# Designing a nanobody against Immunity protein 22

A valine on a strand of the bacterial Immunity protein 22 offers a binder both a hydrophobic side chain and a backbone open to hydrogen bonding. Acidic helices flank it. All structures and binding effects here are inferred by computation, not observed.

Target sequence: MSTYNVTTKIHVWLGKTAQSREEFARYFDGSPAGHDQGHGASQFDHDLQLAWYDDDLIGVYYNEEDDSLATAIDEIPTSPRSIGQIQARCQEVGLTAANAMFYYEYAGLVVPDPARRYNDLTYLGCFDNA

Starting nanobody: QVQLQESGGGLVQAGGSLRLSCAASGNFPISNPMGWYRQAPGKEREFVASIKWLGDADYADSVKGRFTISRDNAKNTVYLQMNSLKPEDTAVYYCAVRARTKGGGPEYYYYWGQGTQVTVSS

Folding the sequences together gives this model.
Amino acid sequence: MSTYNVTTKIHVWLGKTAQSREEFARYFDGSPAGHDQGHGASQFDHDLQLAWYDDDLIGVYYNEEDDSLATAIDEIPTSPRSIGQIQARCQEVGLTAANAMFYYEYAGLVVPDPARRYNDLTYLGCFDNA
Amino acid sequence: QVQLQESGGGLVQAGGSLRLSCAASGNFPISNPMGWYRQAPGKEREFVASIKWLGDADYADSVKGRFTISRDNAKNTVYLQMNSLKPEDTAVYYCAVRARTKGGGPEYYYYWGQGTQVTVSS
Repeated sequence: MSTYNVTTKIHVWLGKTAQSREEFARYFDGSPAGHDQGHGASQFDHDLQLAWYDDDLIGVYYNEEDDSLATAIDEIPTSPRSIGQIQARCQEVGLTAANAMFYYEYAGLVVPDPARRYNDLTYLGCFDNA
Repeated sequence: QVQLQESGGGLVQAGGSLRLSCAASGNFPISNPMGWYRQAPGKEREFVASIKWLGDADYADSVKGRFTISRDNAKNTVYLQMNSLKPEDTAVYYCAVRARTKGGGPEYYYYWGQGTQVTVSS
């Protein structure tokens, strides 16, 4: 079995959504049958083809009051170097505002169809997670 | 920017039950773990229970089997159902939200409520 550090990378989704906070959060809501089964039942699980994940590695942010890009990026708990890479990617894709963000610290993740929107958000990519 | 509003404390006889609630508001990640800590007079604040955003819960040994934590993510509210209460459960109960420090550090920061008094009489 190969040794693989799953937290060496962080995947980031960022953007604006017209959804309410409750609607945005529902994307991650799974079956109530049990937390292991619940992890496999959400729309998030389905879209990313996940069987299971550690929810300590997932972060979800929603700002009801404004769409400050800087504020949303500041909620990503990664190194200043990785933050700089995320900011550069935002400029590259023309993203100037965001009221929502989510991240997943999993180096083994392959995002299906990176160009589609996920819960209304833009997938920015996979970054080093220092 | 983050406000935590506790409710549900009070006076109850040993063996009784109480349900605490804590509503969180303000701008912060909605996926942060939430929980309860307590502090009796003259003692340090101690962990009671926590619940991760997707429902995974953890409990102090002293309350396992008697207390149940749950959360309603749509309301951004956490609950603590306290059954079979004992006089030693008497304390101020604080709602907490655990956030990671910004800038990539491994440390955590806590947002705290004002606390609600629970008194268990014999």

The binder's CDR1 loop meets that valine, target Val60, while CDR2 faces target Asp55 and Asp56, and CDR3 reaches target Asp74, Glu75 and Glu105. Numbering is sequential along each chain, and all mutations are in the binder.

## Round 1: Phe28Tyr/Ile30Val

Problem. In CDR1, Phe28 grazes target Tyr61, while Ile30 packs against target Arg21, Ala25 and Val60. What follows from adding a hydroxyl to one and shortening the other?

Solution. The variant is predicted to bind more weakly, so the starting design stays. No reliable pose emerges, leaving the cause open.

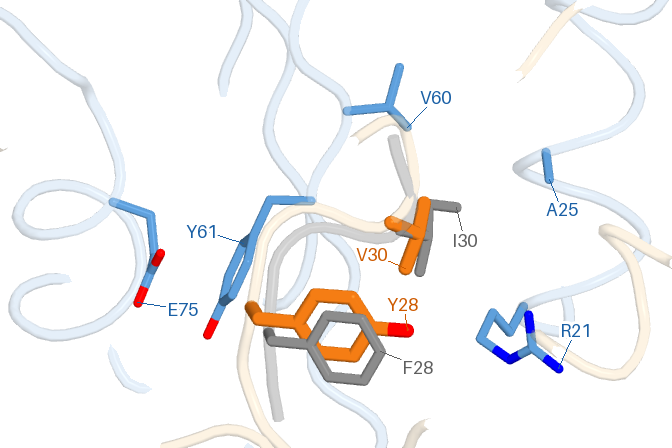
Phe28Tyr/Ile30Val, with old side chains gray, new ones orange, and target residues, including Val60 and Tyr61, blue. Here and below, any dashes link polar atoms that lie close in one sampled model; the discussion ignores those that don't recur across predictions.

## Round 2: Ser31Thr/Gly104Pro

Problem. Ser31 in CDR1 touches target Gly59 and hydrogen-bonds with Val60; Gly104 in CDR3 pairs backbones with target Thr78. How do less flexible residues fare?

Solution. By the model, binding is more likely, and both mutations carry forward. The pose shifts: Thr31 rests against target Ile58 and Val60, and Pro104 against target Ala130. New packing may outweigh the hydrogen bonds these positions lose.

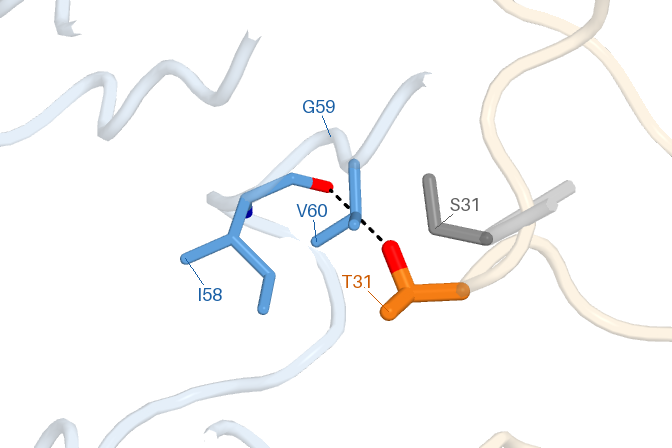
Ser31Thr beside target Ile58, Gly59 and Val60.

## Round 3: Ile30Glu/Tyr108Leu

Problem. Ile30 lies against target Ala25 and Val60, whereas Tyr108 in CDR3 has no lasting contact. What do glutamate and leucine do?

Solution. Predicted binding is far weaker, and the pair is dropped. The model finds no dependable pose, but a charge probably suits this nonpolar patch poorly.

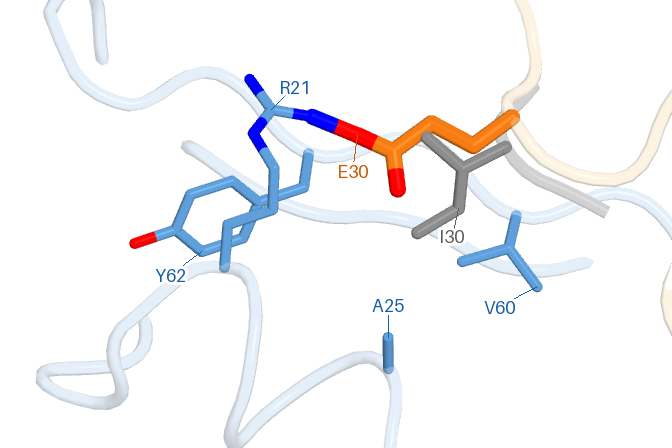
Ile30Glu near target Arg21, Ala25 and Val60.

## Round 4: Phe28Leu/Ile30Leu

Problem. Phe28 brushes target Arg21, Val60 and Tyr61, and Ile30 covers target Ala25 and Val60. Can leucine serve at both?

Solution. The variant is less likely to bind, by the model, than the best design so far. Leu30 keeps its partners and Leu28 brushes only target Arg21, while binder Trp53 and Leu54 lose hydrogen bonds. Reshaping CDR1 may unsettle CDR2.

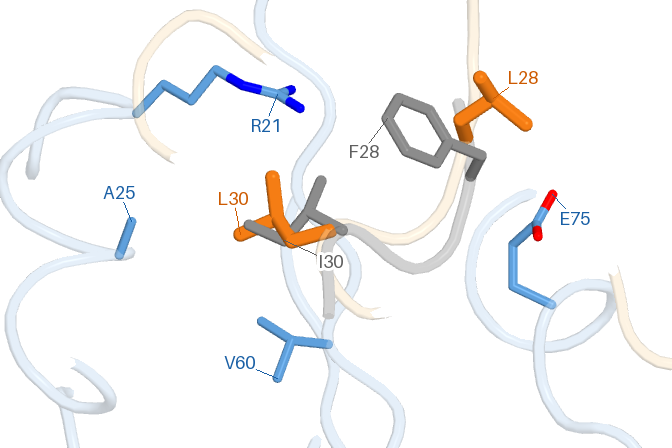
Phe28Leu/Ile30Leu near target Arg21, Ala25 and Val60.

## Round 5: Asn27Lys/Arg98Gln

Problem. Asn27 in CDR1 touches target Asn63, and Arg98 in CDR3 forms a salt bridge with target Asp56. What happens when the positive charge changes loops?

Solution. The model predicts weaker binding, so neither mutation stays. Lys27 bridges to target Asp74, but Gln98 has no stable partner and binder Trp53 loses hydrogen bonds. The losses apparently exceed the gain.

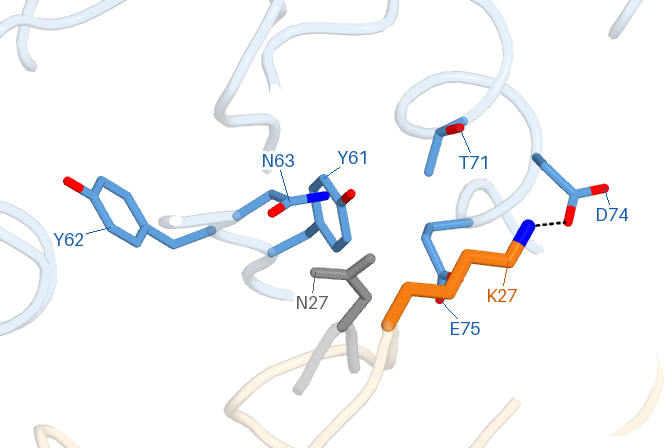
Asn27Lys with target Tyr61, Asn63 and Asp74.

## Round 6: Leu54Asp/Arg98Tyr

Problem. Leu54 in CDR2 leans on target Tyr53 and Asp55, while Arg98 pairs with target Asp56. How do an acid and an aromatic ring compare?

Solution. Binding becomes far less likely, by the model, and both are discarded. No trustworthy pose results, though adding negative charge and removing positive charge beside these aspartates plausibly causes repulsion.

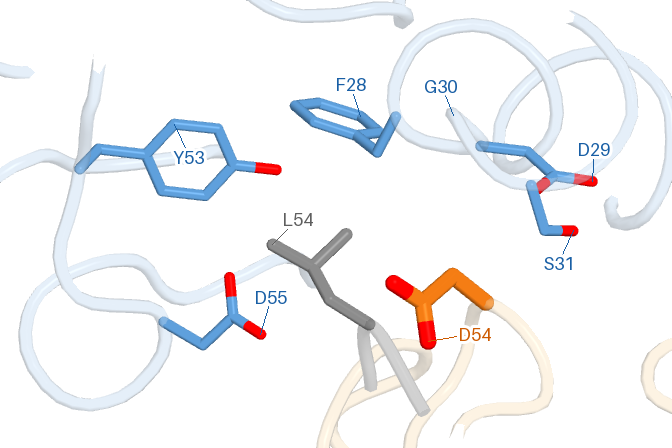
Leu54Asp near target Asp29, Tyr53 and Asp55.

## Round 7: Ala99Arg

Problem. Ala99 in CDR3 makes no consistent contact. What does a long, positive side chain change?

Solution. This design is predicted to bind more tightly and becomes the best design so far. Arg99 only grazes target Glu75, so attraction to the acidic surface is a likelier explanation than packing.

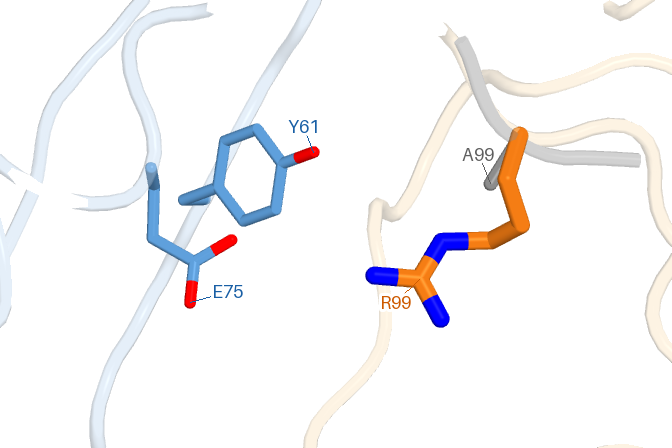
Ala99Arg with target Tyr61 and Glu75.

## Round 8: Tyr108Phe

Problem. Tyr108 now lightly touches target Asp56. Does removing its hydroxyl matter?

Solution. Predicted binding weakens, so tyrosine stays. Phe108 makes the same light contact, and the contacts do not explain the difference.

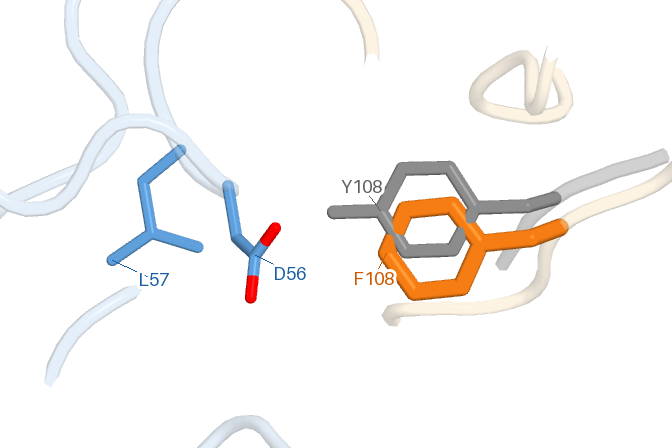
Tyr108Phe beside target Asp56 and Leu57.

## Round 9: Lys102Arg/Pro104Gly

Problem. In CDR3, Lys102 holds target Asp74 by a salt bridge and a hydrogen bond, and Pro104 meets target Ala130. How do arginine and a restored glycine fare?

Solution. The pair is less likely to bind, by the model, and is set aside. Arg102 adds a bridge to target Glu75, while Gly104 trades packing for a backbone bond with target Pro77. Losing proline's packing and rigidity may be the cost.

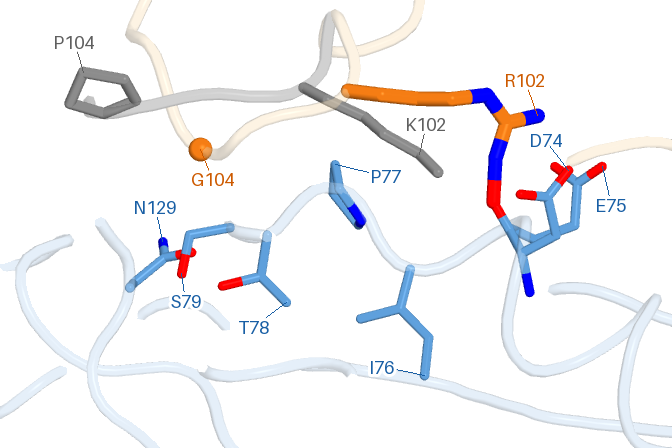
Lys102Arg/Pro104Gly with target Asp74, Glu75 and Pro77.

## Round 10: Lys52Arg/Lys102Glu

Problem. Lys52 in CDR2 forms a salt bridge with target Asp56, as Lys102 does with target Asp74. What if one charge is kept and the other reversed?

Solution. Far weaker binding is predicted, and both lysines remain. Arg52 bridges target Asp55 and Asp56, but Glu102 leaves target Asp74 for Pro77. The reversal is the likelier culprit, although it is not tested alone.

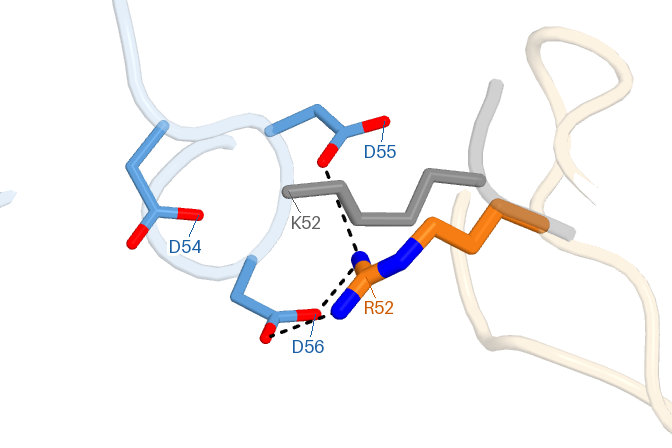
Lys52Arg facing target Asp54, Asp55 and Asp56.

## Round 11: Thr31Ser

Problem. Thr31 packs against target Val60. What does returning to serine do?

Solution. By the model, the reversion is less likely to bind, so threonine stays. Ser31 regains hydrogen bonds with target Val60, but binder Lys52 and Trp53 lose some contacts. Threonine's methyl group may help seat the neighboring loop.

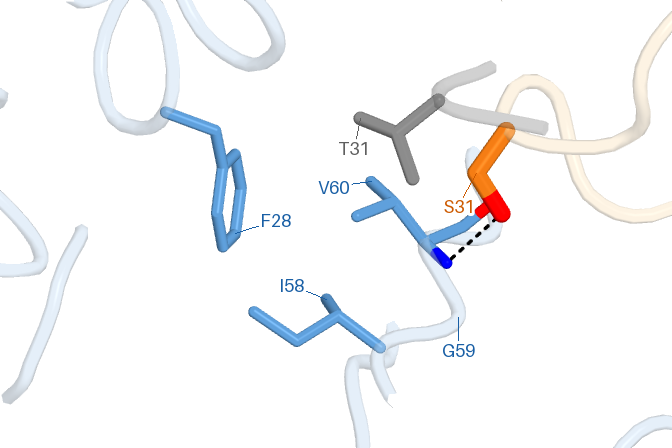
Thr31Ser beside target Ile58, Gly59 and Val60.

## Round 12: Asn27Thr/Pro33Lys

Problem. In CDR1, Asn27 skims target Arg21 and Tyr62, and Pro33 skims target Asp56. What do threonine and lysine bring?

Solution. The variant is predicted to bind more weakly and is dropped. Thr27 meets target Tyr61, Lys33 finds no steady partner, and binder Trp53 loses hydrogen bonds. Proline may have supported the loop's shape.

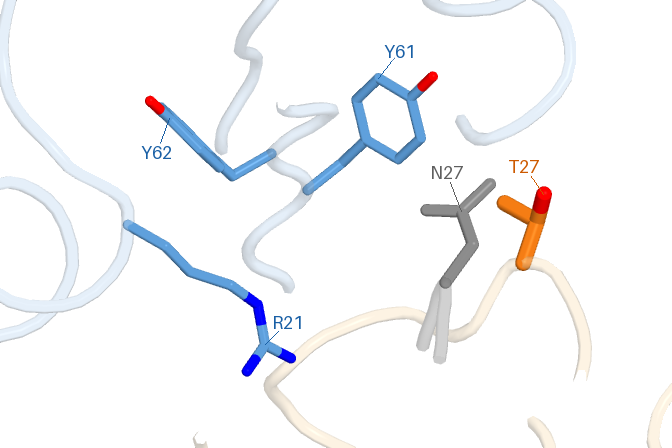
Asn27Thr near target Arg21, Tyr61 and Tyr62.

## Round 13: Phe28Val/Pro106Phe

Problem. Phe28 grazes target Arg21 and Val60, and Pro106 in CDR3 grazes target Thr7. What follows from shrinking one and enlarging the other?

Solution. The model rates binding far less likely, and neither is kept. Val28 stays peripheral and Phe106 packs against target Thr7 and Leu57, while binder Lys52 and Trp53 lose contacts. Either mutation could be displacing CDR2.

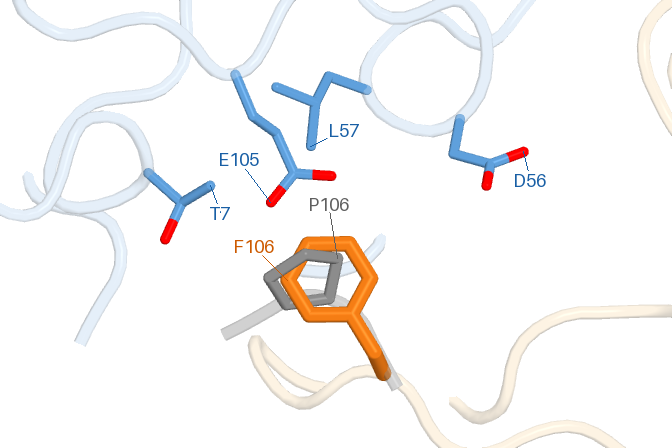
Pro106Phe with target Thr7 and Leu57.

## Round 14: Pro106Asn

Problem. Pro106 makes only glancing contact with target Thr7. How does a small polar residue compare?

Solution. Weaker binding is predicted, so the mutation is rejected. Asn106 has no lasting contact, and may give up proline's rigidity for nothing in return.

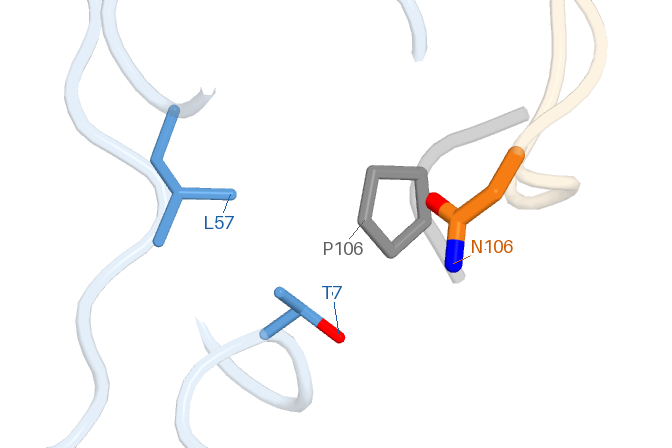
Pro106Asn near target Thr7 and Leu57.

## Round 15: Leu54Gly

Problem. Leu54 rests on target Tyr53 and Asp55, and its backbone hydrogen-bonds to the latter. What happens without its side chain?

Solution. The design is predicted to bind far more weakly, and leucine stays. Gly54 loses steady contact, and binder Trp53 loses hydrogen bonds to target Phe28 and Asp55. Leucine probably anchors this part of CDR2.

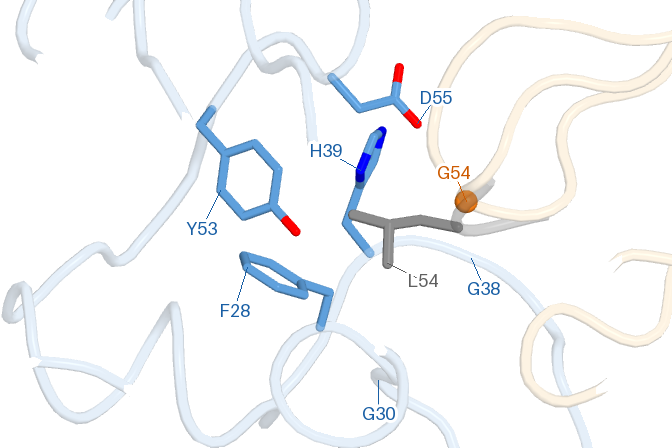
Leu54Gly near target Phe28, Tyr53 and Asp55.

## Round 16: Leu54Gln/Tyr108Phe

Problem. Leu54 contacts target Tyr53 and Asp55, and Tyr108 brushes target Asp56. How do glutamine and phenylalanine fare together?

Solution. Binding is less likely, by the model, than for the best design so far. Gln54 adds hydrogen bonds to target His39, Tyr53 and Asp55, and Phe108 presses on target Asp56, but packing elsewhere is lost. Tyr108Phe alone is already unfavorable, so glutamine's own effect is uncertain.

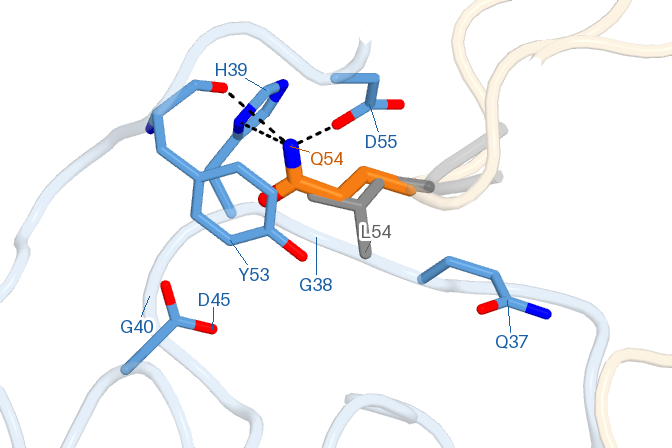
Leu54Gln with target His39, Tyr53 and Asp55.

## Round 17: Asn32Asp/Pro106Arg

Problem. Asn32 in CDR1 just reaches target Ile58, as Pro106 does target Thr7. What do two new, opposite charges do?

Solution. Tighter binding is predicted, and both carry forward. Asp32 has no stable contact, while Arg106 forms a salt bridge with target Glu105 and hydrogen-bonds to the backbone of target Asp56. Those bonds may explain the gain, though neither mutation is tested alone.

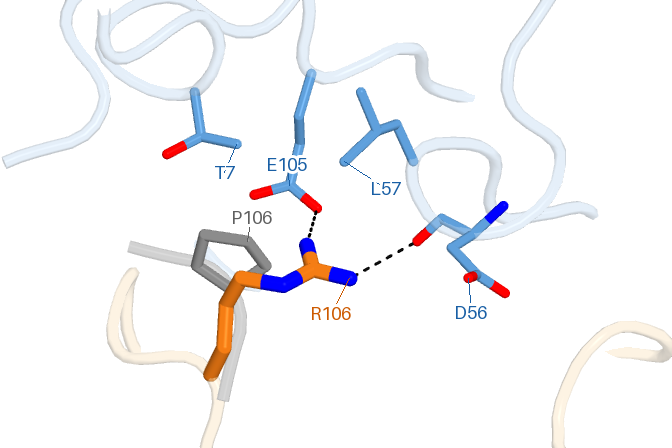
Pro106Arg with target Thr7, Asp56 and Glu105.

## Round 18: Pro104Tyr

Problem. Pro104 now nestles against target Thr78, Ser79, Asn129 and Ala130. How does a larger ring fit?

Solution. The variant is less likely to bind, by the model, so proline stays. Tyr104 hydrogen-bonds to target Thr7 but loses target Ser79. A compact, rigid ring may suit these loops better.

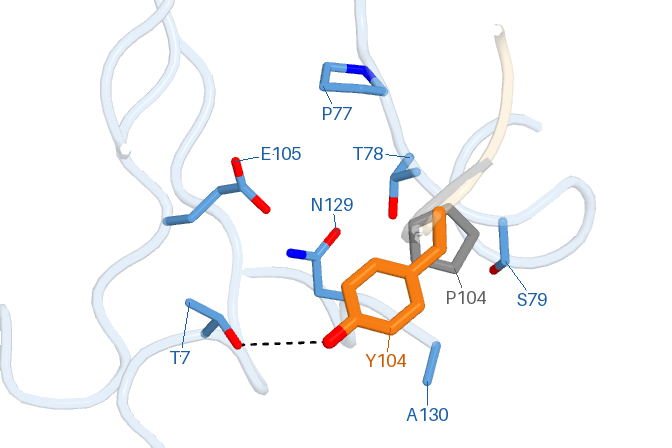
Pro104Tyr among target Thr7, Thr78, Ser79, Asn129 and Ala130.

## Ser31Thr/Asn32Asp/Ala99Arg/Gly104Pro/Pro106Arg

The best design overall comes from round 17. It has a confidently modelled interface and is predicted to bind far more tightly than the start.

Final nanobody: QVQLQESGGGLVQAGGSLRLSCAASGNFPITDPMGWYRQAPGKEREFVASIKWLGDADYADSVKGRFTISRDNAKNTVYLQMNSLKPEDTAVYYCAVRRRTKGPGREYYYYWGQGTQVTVSS

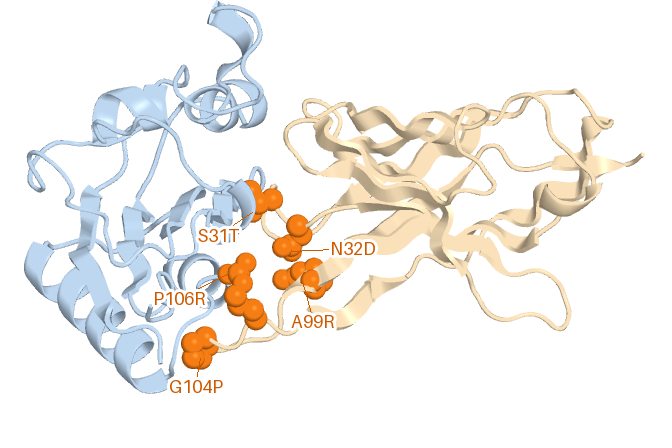
The final complex, with the target pale blue, the binder pale orange and mutated side chains as orange spheres.

## What this target wants

The predictions favor branched side chains around target Val60, supplied by binder Ile30 and Thr31, with hydrogen bonds to the strand's backbone. In CDR2 they favor hydrophobic bulk: Trp53, never mutated, covers target Phe28 and Val60, and Leu54 ends up against target Asp29. Compact binder Pro104 suits the loops around target Thr78 and Ala130.

They also favor well-placed positive charge. Binder Lys52 pairs with target Asp56, Arg99 with target Glu75, Lys102 with target Asp74, and Arg100 and Arg106 with target Glu105.

The predictions argue against stripping the side chain from binder position 54 or the hydroxyl from Tyr108. On the evidence of paired mutations only, they also disfavor replacing binder Phe28 or putting acids at binder positions 30, 54 and 102. A new contact is no guarantee of tighter predicted binding, especially when it comes at the expense of CDR2.